The target is a tetratricopeptide repeat domain protein from Cyanobacteriota, and the sequence used here may be a single domain of it.

Target: MLLTFIFYQYQTVYRLAGRNEEAIAAYDQALQIKPDDPSAYYNKACAYSLQNQIELALENLQKAIQLDPEKYRELAKTDSDFDNIRHDPRFQALIQ

Starting binder, an 80-residue minibinder: NELSPEVEARFRRNAEKQLRVAGSDDPEGVEVQFRVLIEGSREAARLGMTEEQQVDYAIPKVKPALVEYGKEKMARDAAQ

Computed backbone of the complex, before any changes:
């Protein structure tokens, strides 16, 4: 449906623009529609990491990896959005 | 008055990452949003807006562009 497509796509604009707080809220709304969307969880993890909210970043990253381990484990290994939590033992355990 | 190279680089890095994250879903939709953000921010820069104002000016332009993109995509999918 066109409206669902537009609503789902428009969530990404805040991540592209670097608006982390608005991005998290938009991805939460997307997850009400599609609760199993690993890209939404991954993007929330990135936004939380950039806000230094380590526990929430790890929680959402774990969910994204659970849903698609090969893709998101590899992405997280090199994603600079996680640089401030990269040395945390819990992060290292998720990307192994 | 022109778009800061730093702002443009930030948008480009974010878009390239989203193509990797959401690439199997709809990479064209990410590119539409990126182009509209860039074009809107360039227009705002020509009007003398600050970098924060440029982003605020550009973001609302994305939704109408996605509506037009969505209509085109649905028409293409229906033609298959």
């Amino acid at each position: 449906m066109l409206l669902t497509f537009i609503f789902y796509q428009y969530q990404t604009v805040y991540r592209l623009a670097g608006r982390n707080e608005e991005a998290i809220a938009a991805y939460d709304q997307a997850l009400q529609i599609k609760p199993d969307d690993p890209s939404a969880y991954y993007n929330k993890a990135c936004a939380y990491s950039l806000q230094n909210q380590i526990e929430l970043a790890l929680e959402n990253l774990q969910k994204a990896i659970q849903l698609d381990p090969e893709k998101y484990r590899e992405l997280a290994k090199t994603d600079s959005d996680f640089d401030n939590i990269r040395h945390d033992p819990r992060f290292q355990a998720l990307i192994q | 008055n022109e778009l800061s190279p730093e702002v443009e680089a930030r948008f480009r890095r974010n878009a390239e990452k989203q193509l990797r994250v959401a690439g199997s879903d709809d990479p064209e939709g990410v590119e539409v949003q990126f182009r509209v953000l860039i074009e809107g921010s360039r227009e705002a820069a020509r009007l003398g807006m600050t970098e924060e104002q440029q982003v605020d000016y550009a973001i609302p332009k994305v939704k109408p562009a996605l509506v037009e993109y969505g209509k085109e995509k649905m028409a293409r999918d229906a033609a298959q």

The site is mostly helical. It follows a largely hydrophobic stretch of the target from M1 to A17, takes in R19 on the next loop, and extends to a patch that includes Y42, N43, K71, Y72, D79 and D81. Every structure and outcome described here comes from computational prediction, with no binding tested in the laboratory. Each step makes two mutations in the binder and is compared with the reference, the best design up to that point.

The first step combines G23H, at a helix 1 glycine with no steady contact, and E52R, at a helix 3 glutamate that only brushes the target's R19. Predicted affinity is essentially unchanged, and the starting design remains the reference. The histidine lies against target P38, D68 and Y72 and hydrogen bonds to D68, while the arginine brings its charge near R19. The added contacts may be worth little, or repulsion may offset them.

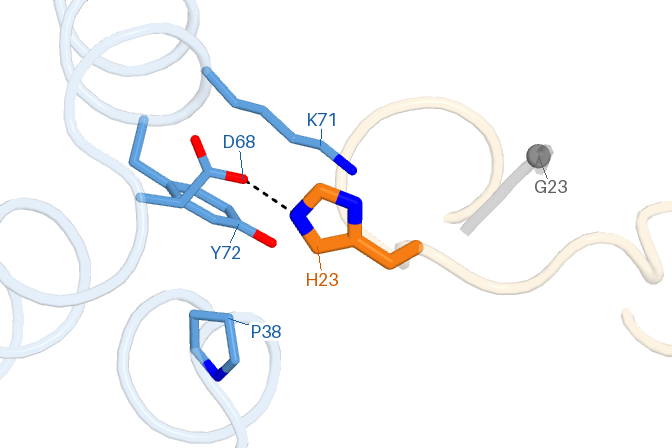
G23H beside target P38, D68, K71 and Y72, with the old binder overlaid on the new pose, the old residue in gray, the new in orange and the target's in blue. In every panel, a dashed line is a polar contact in that particular model; some don't hold up in repeat predictions, and the text doesn't count them.

F11Y changes a helix 1 ring resting on target A17, and K63V a helix 3 lysine resting on target Y10. Predicted affinity rises sharply, and this design becomes the reference. Both new residues keep the same partners, while binder A15 and V30 now meet target L16 and T12. Valine may suit the aromatic surface better than a charged lysine, but the contacts cannot divide the credit.

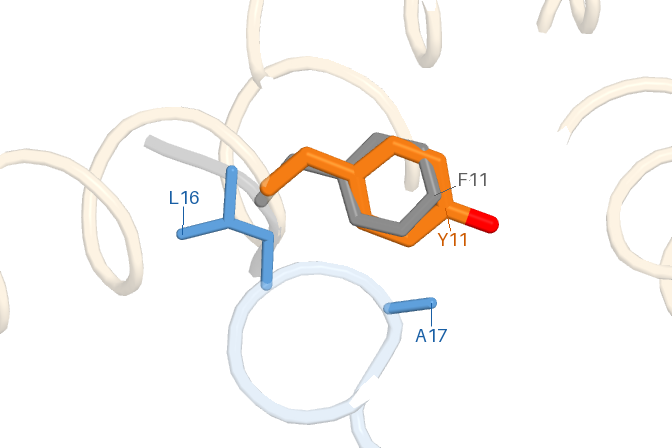
F11Y with target L16 and A17.

Next, L37F replaces a helix 2 leucine lying on target L16 and A17, and I59Y a helix 3 isoleucine lying on V13 and Y14. The design ranks far worse and is dropped. The tyrosine keeps those partners, but the phenylalanine moves to V13, the pose shifts, and binder Y11 leaves A17. The two rings probably take more room than this surface offers.

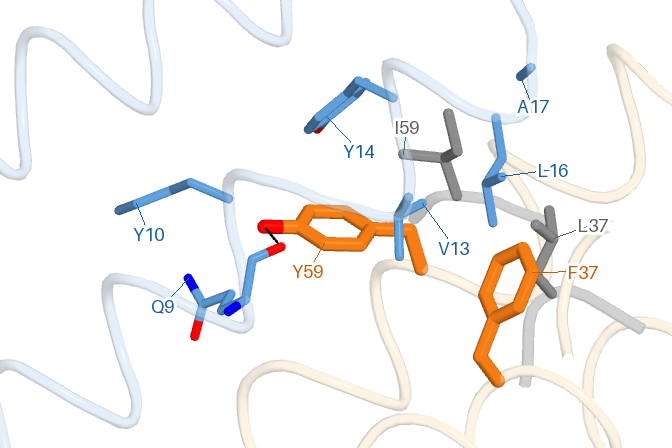
I59Y and L37F around target Y10, V13, Y14, L16 and A17.

Q18K alters a helix 1 glutamine that hydrogen bonds to target N43, while L37D alters the leucine on L16 and A17. Predicted affinity falls steeply, and both are discarded. No reliable pose emerges, so new contacts cannot be read. Burying a carboxylate against hydrophobic residues is usually costly, though the lysine could also be responsible.

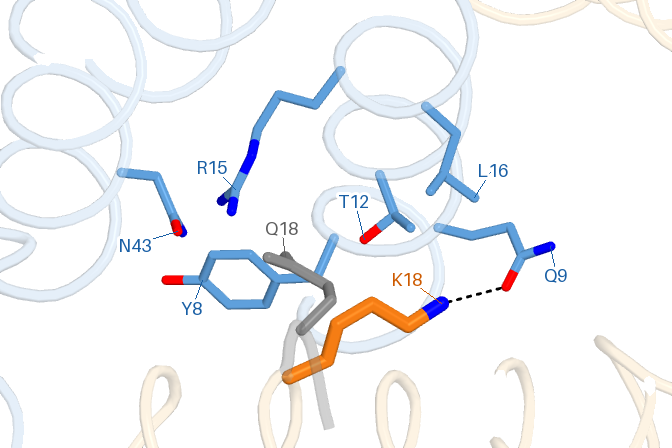
Q18K near target T12, R15, L16 and N43.

Binder Q33, in helix 2, hydrogen bonds to the target's Q9 side chain and the backbone of Q9 and V13, and leans on T12. Q33L is paired with P60L, at a proline that grazes target Y10. The result ranks far worse, leaving the reference in place. Leucine 33 touches Q9, T12 and V13 but cannot supply the glutamine's hydrogen bonds, a likely cost. Leucine 60 finds no steady partner.

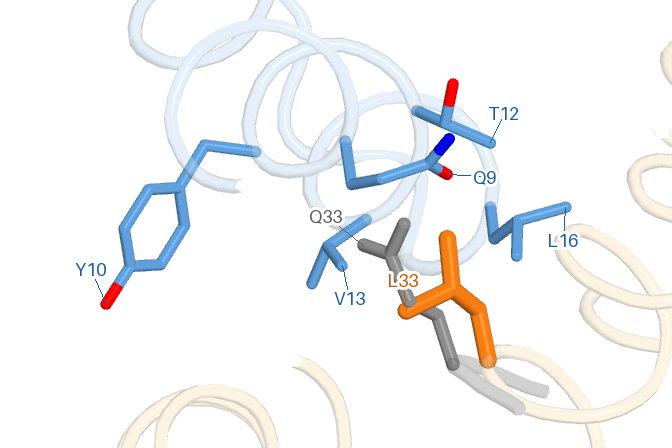
Q33L facing target Q9, T12 and V13.

E52R returns, now at a glutamate with a backbone hydrogen bond to target R19, alongside V55Q, at a helix 3 valine touching A17 and R19. Predicted affinity rises, and both mutations pass into a new reference. The glutamine retains the packing and adds hydrogen bonds to R19 and the A17 backbone, while the arginine lies against R19 despite their like charges. Those bonds are a plausible source of the gain, since E52R brought no net benefit earlier, although it then had a different partner and background.

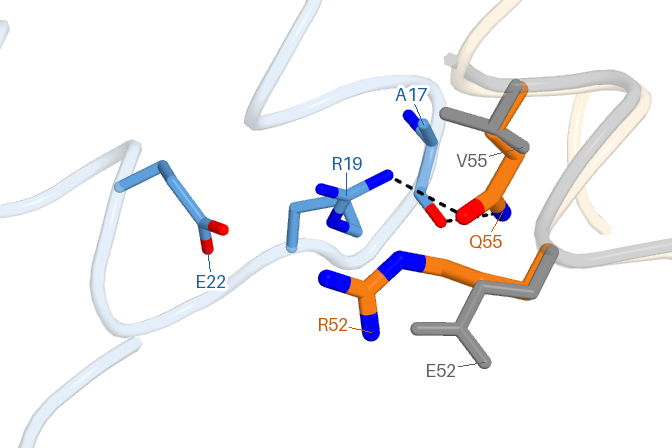
V55Q and E52R beside target A17, R19 and E22.

R20M replaces a helix 1 arginine that touches target L75 and makes a backbone hydrogen bond with K71, and Q33R replaces the glutamine bonded to Q9 and V13. This pair ranks far worse and is set aside. Methionine keeps only L75. The new arginine bonds to Q9 and T12 but not the V13 backbone, suggesting that the placement of polar groups matters as well as their presence.

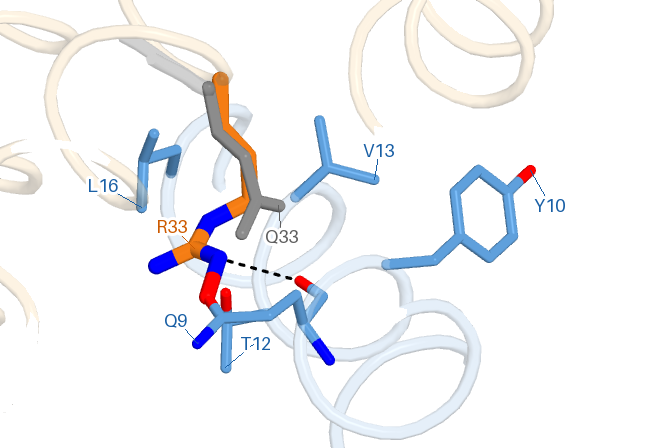
Q33R with target Q9, T12 and V13.

G23H, again at the glycine without a steady partner, is combined with G29A, at a helix 2 glycine skimming target Q9. Predicted affinity holds about level, and the reference stands. The histidine reaches target P38 and the alanine meets Q9, but binder D26 and Q33 each lose a hydrogen bond to Q9. Gains and losses may cancel.

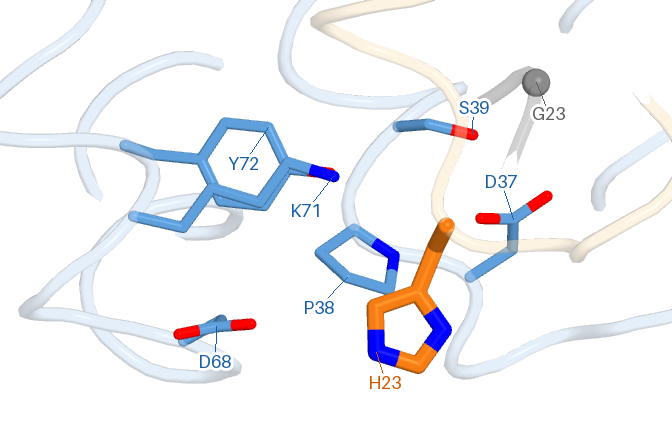
G23H near target P38, D68 and Y72, with the old binder overlaid on the new pose.

Binder V21, in helix 1, sits on target S39 and Y42 and makes backbone hydrogen bonds with K71 and Y72. V21W comes with L37M, at the leucine on L16 and A17. Predicted affinity falls a long way, so neither is kept. Tryptophan touches Y42, K71, Y72 and L75, yet the backbone bonds disappear, and methionine holds only A17. The large ring probably pushes the main chains apart.

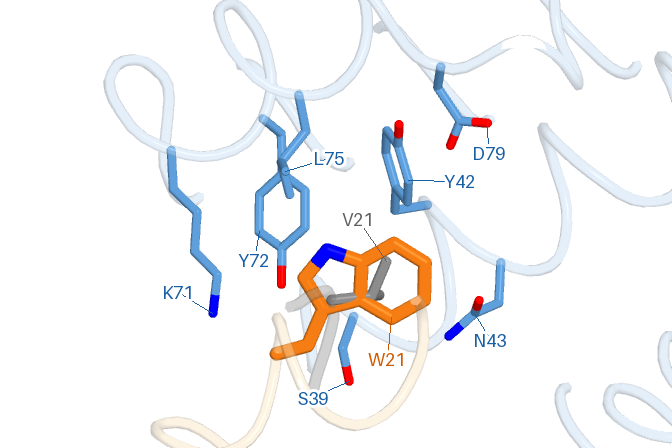
V21W among target S39, Y42, K71, Y72 and L75.

V30E changes a helix 2 valine on target T12, and V67M a helix 3 valine on target I6. The design ranks worse and is not retained. Methionine still meets I6, but glutamate makes only glancing contact with Q9 and T12, and binder L66 leaves Y10. Looser packing may account for the decline.

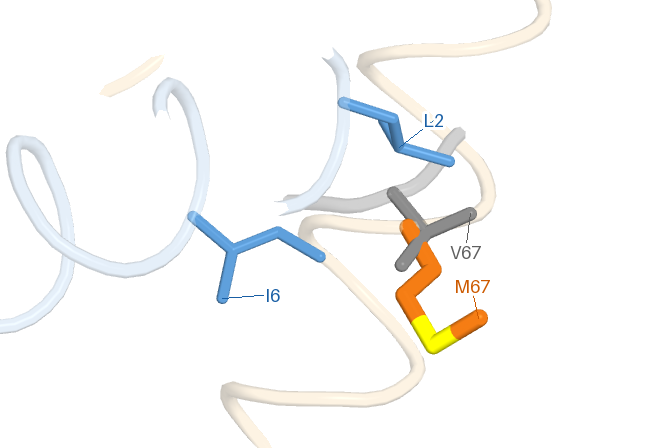
V67M next to target L2 and I6.

Q18N shortens the glutamine bonded to target N43, and Q33L again replaces the one bonded to Q9 and V13. Predicted affinity falls heavily, and the reference is unchanged. Asparagine makes only faint contact with N43, apparently too short to bond, while leucine keeps just T12. Either loss of polar contact could matter.

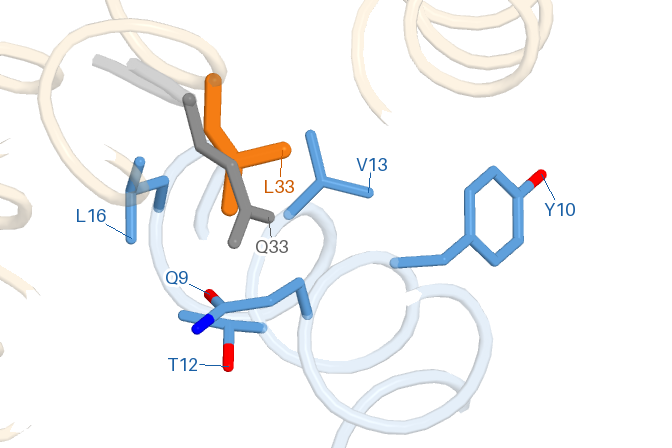
Q33L alongside target Q9, T12 and V13.

L37Q makes the residue on target L16 and A17 polar, and R52Q neutralizes the arginine lying against R19. The pair ranks far worse and is abandoned. Glutamine 37 trades its packing for a hydrogen bond to the V13 backbone, and glutamine 52 hardly reaches R19. Each replacement of binder L37 has given up L16 or left the pose uncertain, which suggests a close fit for leucine, though none was tested alone.

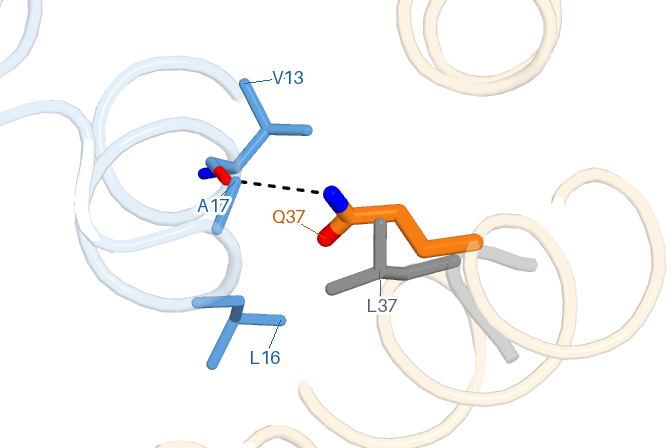
L37Q with target V13, L16 and A17.

P60S changes the proline grazing target Y10, and L66K a helix 3 leucine spanning I6, Q9 and Y10. A large fall in predicted affinity follows, and both are dropped. Serine has no steady contact, while lysine bonds to Q9 but leaves I6 and Y10. That bond probably does not repay the lost hydrophobic cover.

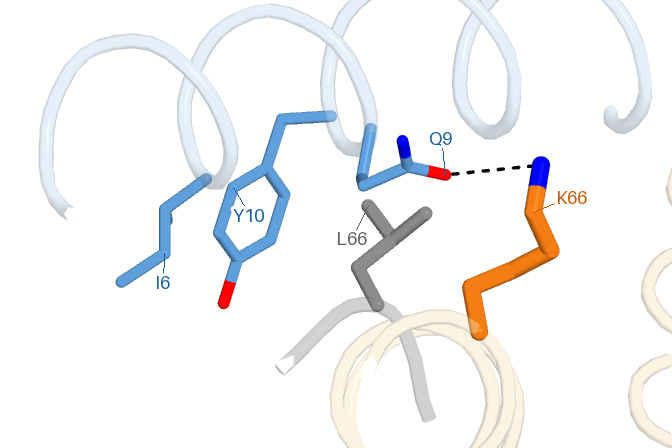
L66K facing target I6, Q9 and Y10.

V62T alters a helix 3 valine on target Y10 and V13, while L66Y alters the leucine on I6, Q9 and Y10. This design ranks far worse than the reference, which stays. Threonine keeps V13 and bonds to Q9, and tyrosine lies on F5 and Q9. Both let go of Y10, so poorer packing on that ring is a likely contributor.

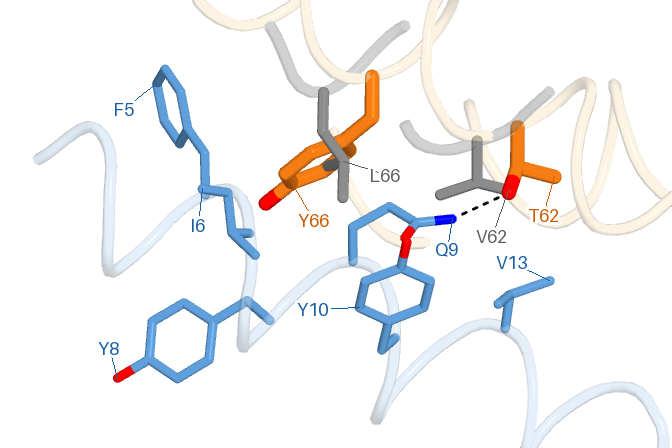
L66Y and V62T along target F5, I6, Q9, Y10 and V13.

N14V replaces a helix 1 asparagine that touches target L16 and bonds to its backbone, and V21I enlarges the valine on S39 and Y42. Predicted affinity falls markedly, and neither goes forward. Valine 14 touches R15 and L16 without the hydrogen bond. Isoleucine keeps the old contacts and reaches target N43, which loses its bond to binder Q18, perhaps through crowding.

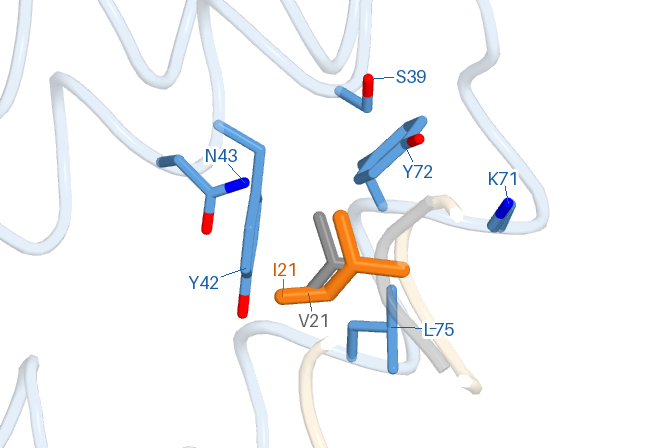
V21I near target S39, Y42, N43, K71 and Y72.

Binder K17, in helix 1, forms salt bridges with target D79 and D81 while lying against R15. K17F is made with G70D, at a helix 3 glycine that brushes target L2 and F5. The design ranks far worse and is discarded. Phenylalanine touches D79 but cannot pair with its charge, and aspartate lands on hydrophobic F5. Both look like chemical mismatches.

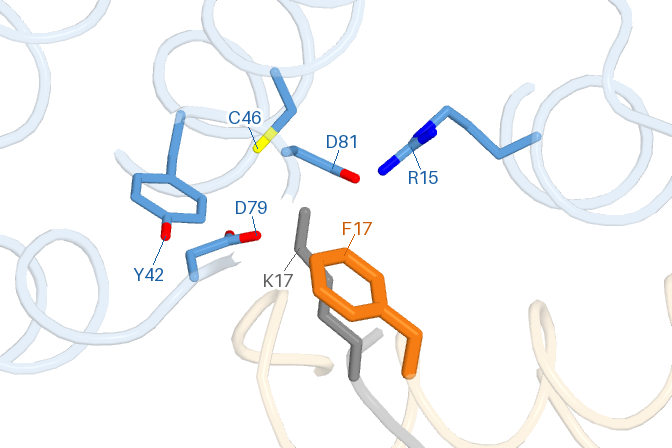
K17F beside target R15, D79 and D81.

Y11L removes the ring on target A17, and L66M changes the leucine on I6, Q9 and Y10. Predicted affinity falls far below that of the reference, which is retained. The new leucine scarcely reaches L16 or A17, and methionine keeps I6 and Q9 but exchanges Y10 for F5. Every replacement of binder L66 has lost Y10, which may be a shared cause of the declines.

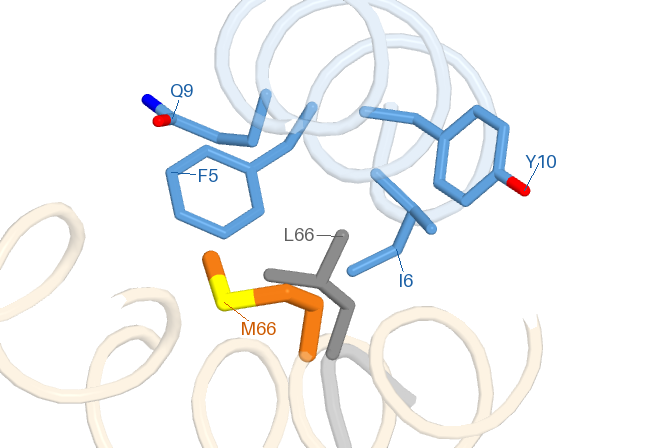
L66M with target F5, I6, Q9 and Y10.

The best design overall carries F11Y, E52R, V55Q and K63V. It ranks far better than the start, and its interface is predicted with confidence.

Final binder: NELSPEVEARYRRNAEKQLRVAGSDDPEGVEVQFRVLIEGSREAARLGMTERQQQDYAIPKVVPALVEYGKEKMARDAAQ

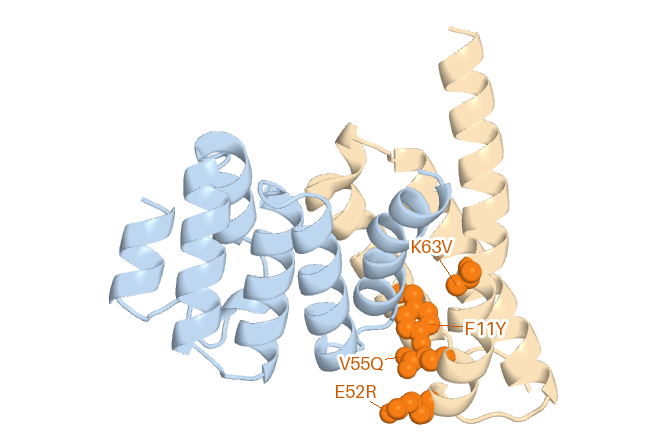
The final complex, with the target in pale blue, the binder in pale orange and the side chains that differ from the start as orange spheres.

The predictions favor a binder that covers the target's hydrophobic stretch with closely fitting aliphatic side chains: L37 on target L16 and A17, V30 on T12, and I59, V62, V63, L66 and V67 over I6, Y10, V13 and Y14. They also favor a ring at binder position 11, tyrosine in the best design, and a compact valine at 21.

Polar groups are favored where they have specific partners: binder N14 with the target's L16 backbone, Q18 with N43, Q33 with Q9 and the V13 backbone, and K17 with D79 and D81. Around target R19, the preferred design sets Q55 and R52 beside the D56 salt bridge.

Because mutations came in pairs, these individual preferences are inferences. The predictions argue against bulky rings at binder positions 21, 37, 59 and 66, charges on hydrophobic surfaces, and exchanging well-placed hydrogen bonds for packing. Extra contact from a histidine at position 23 brings no evident predicted gain.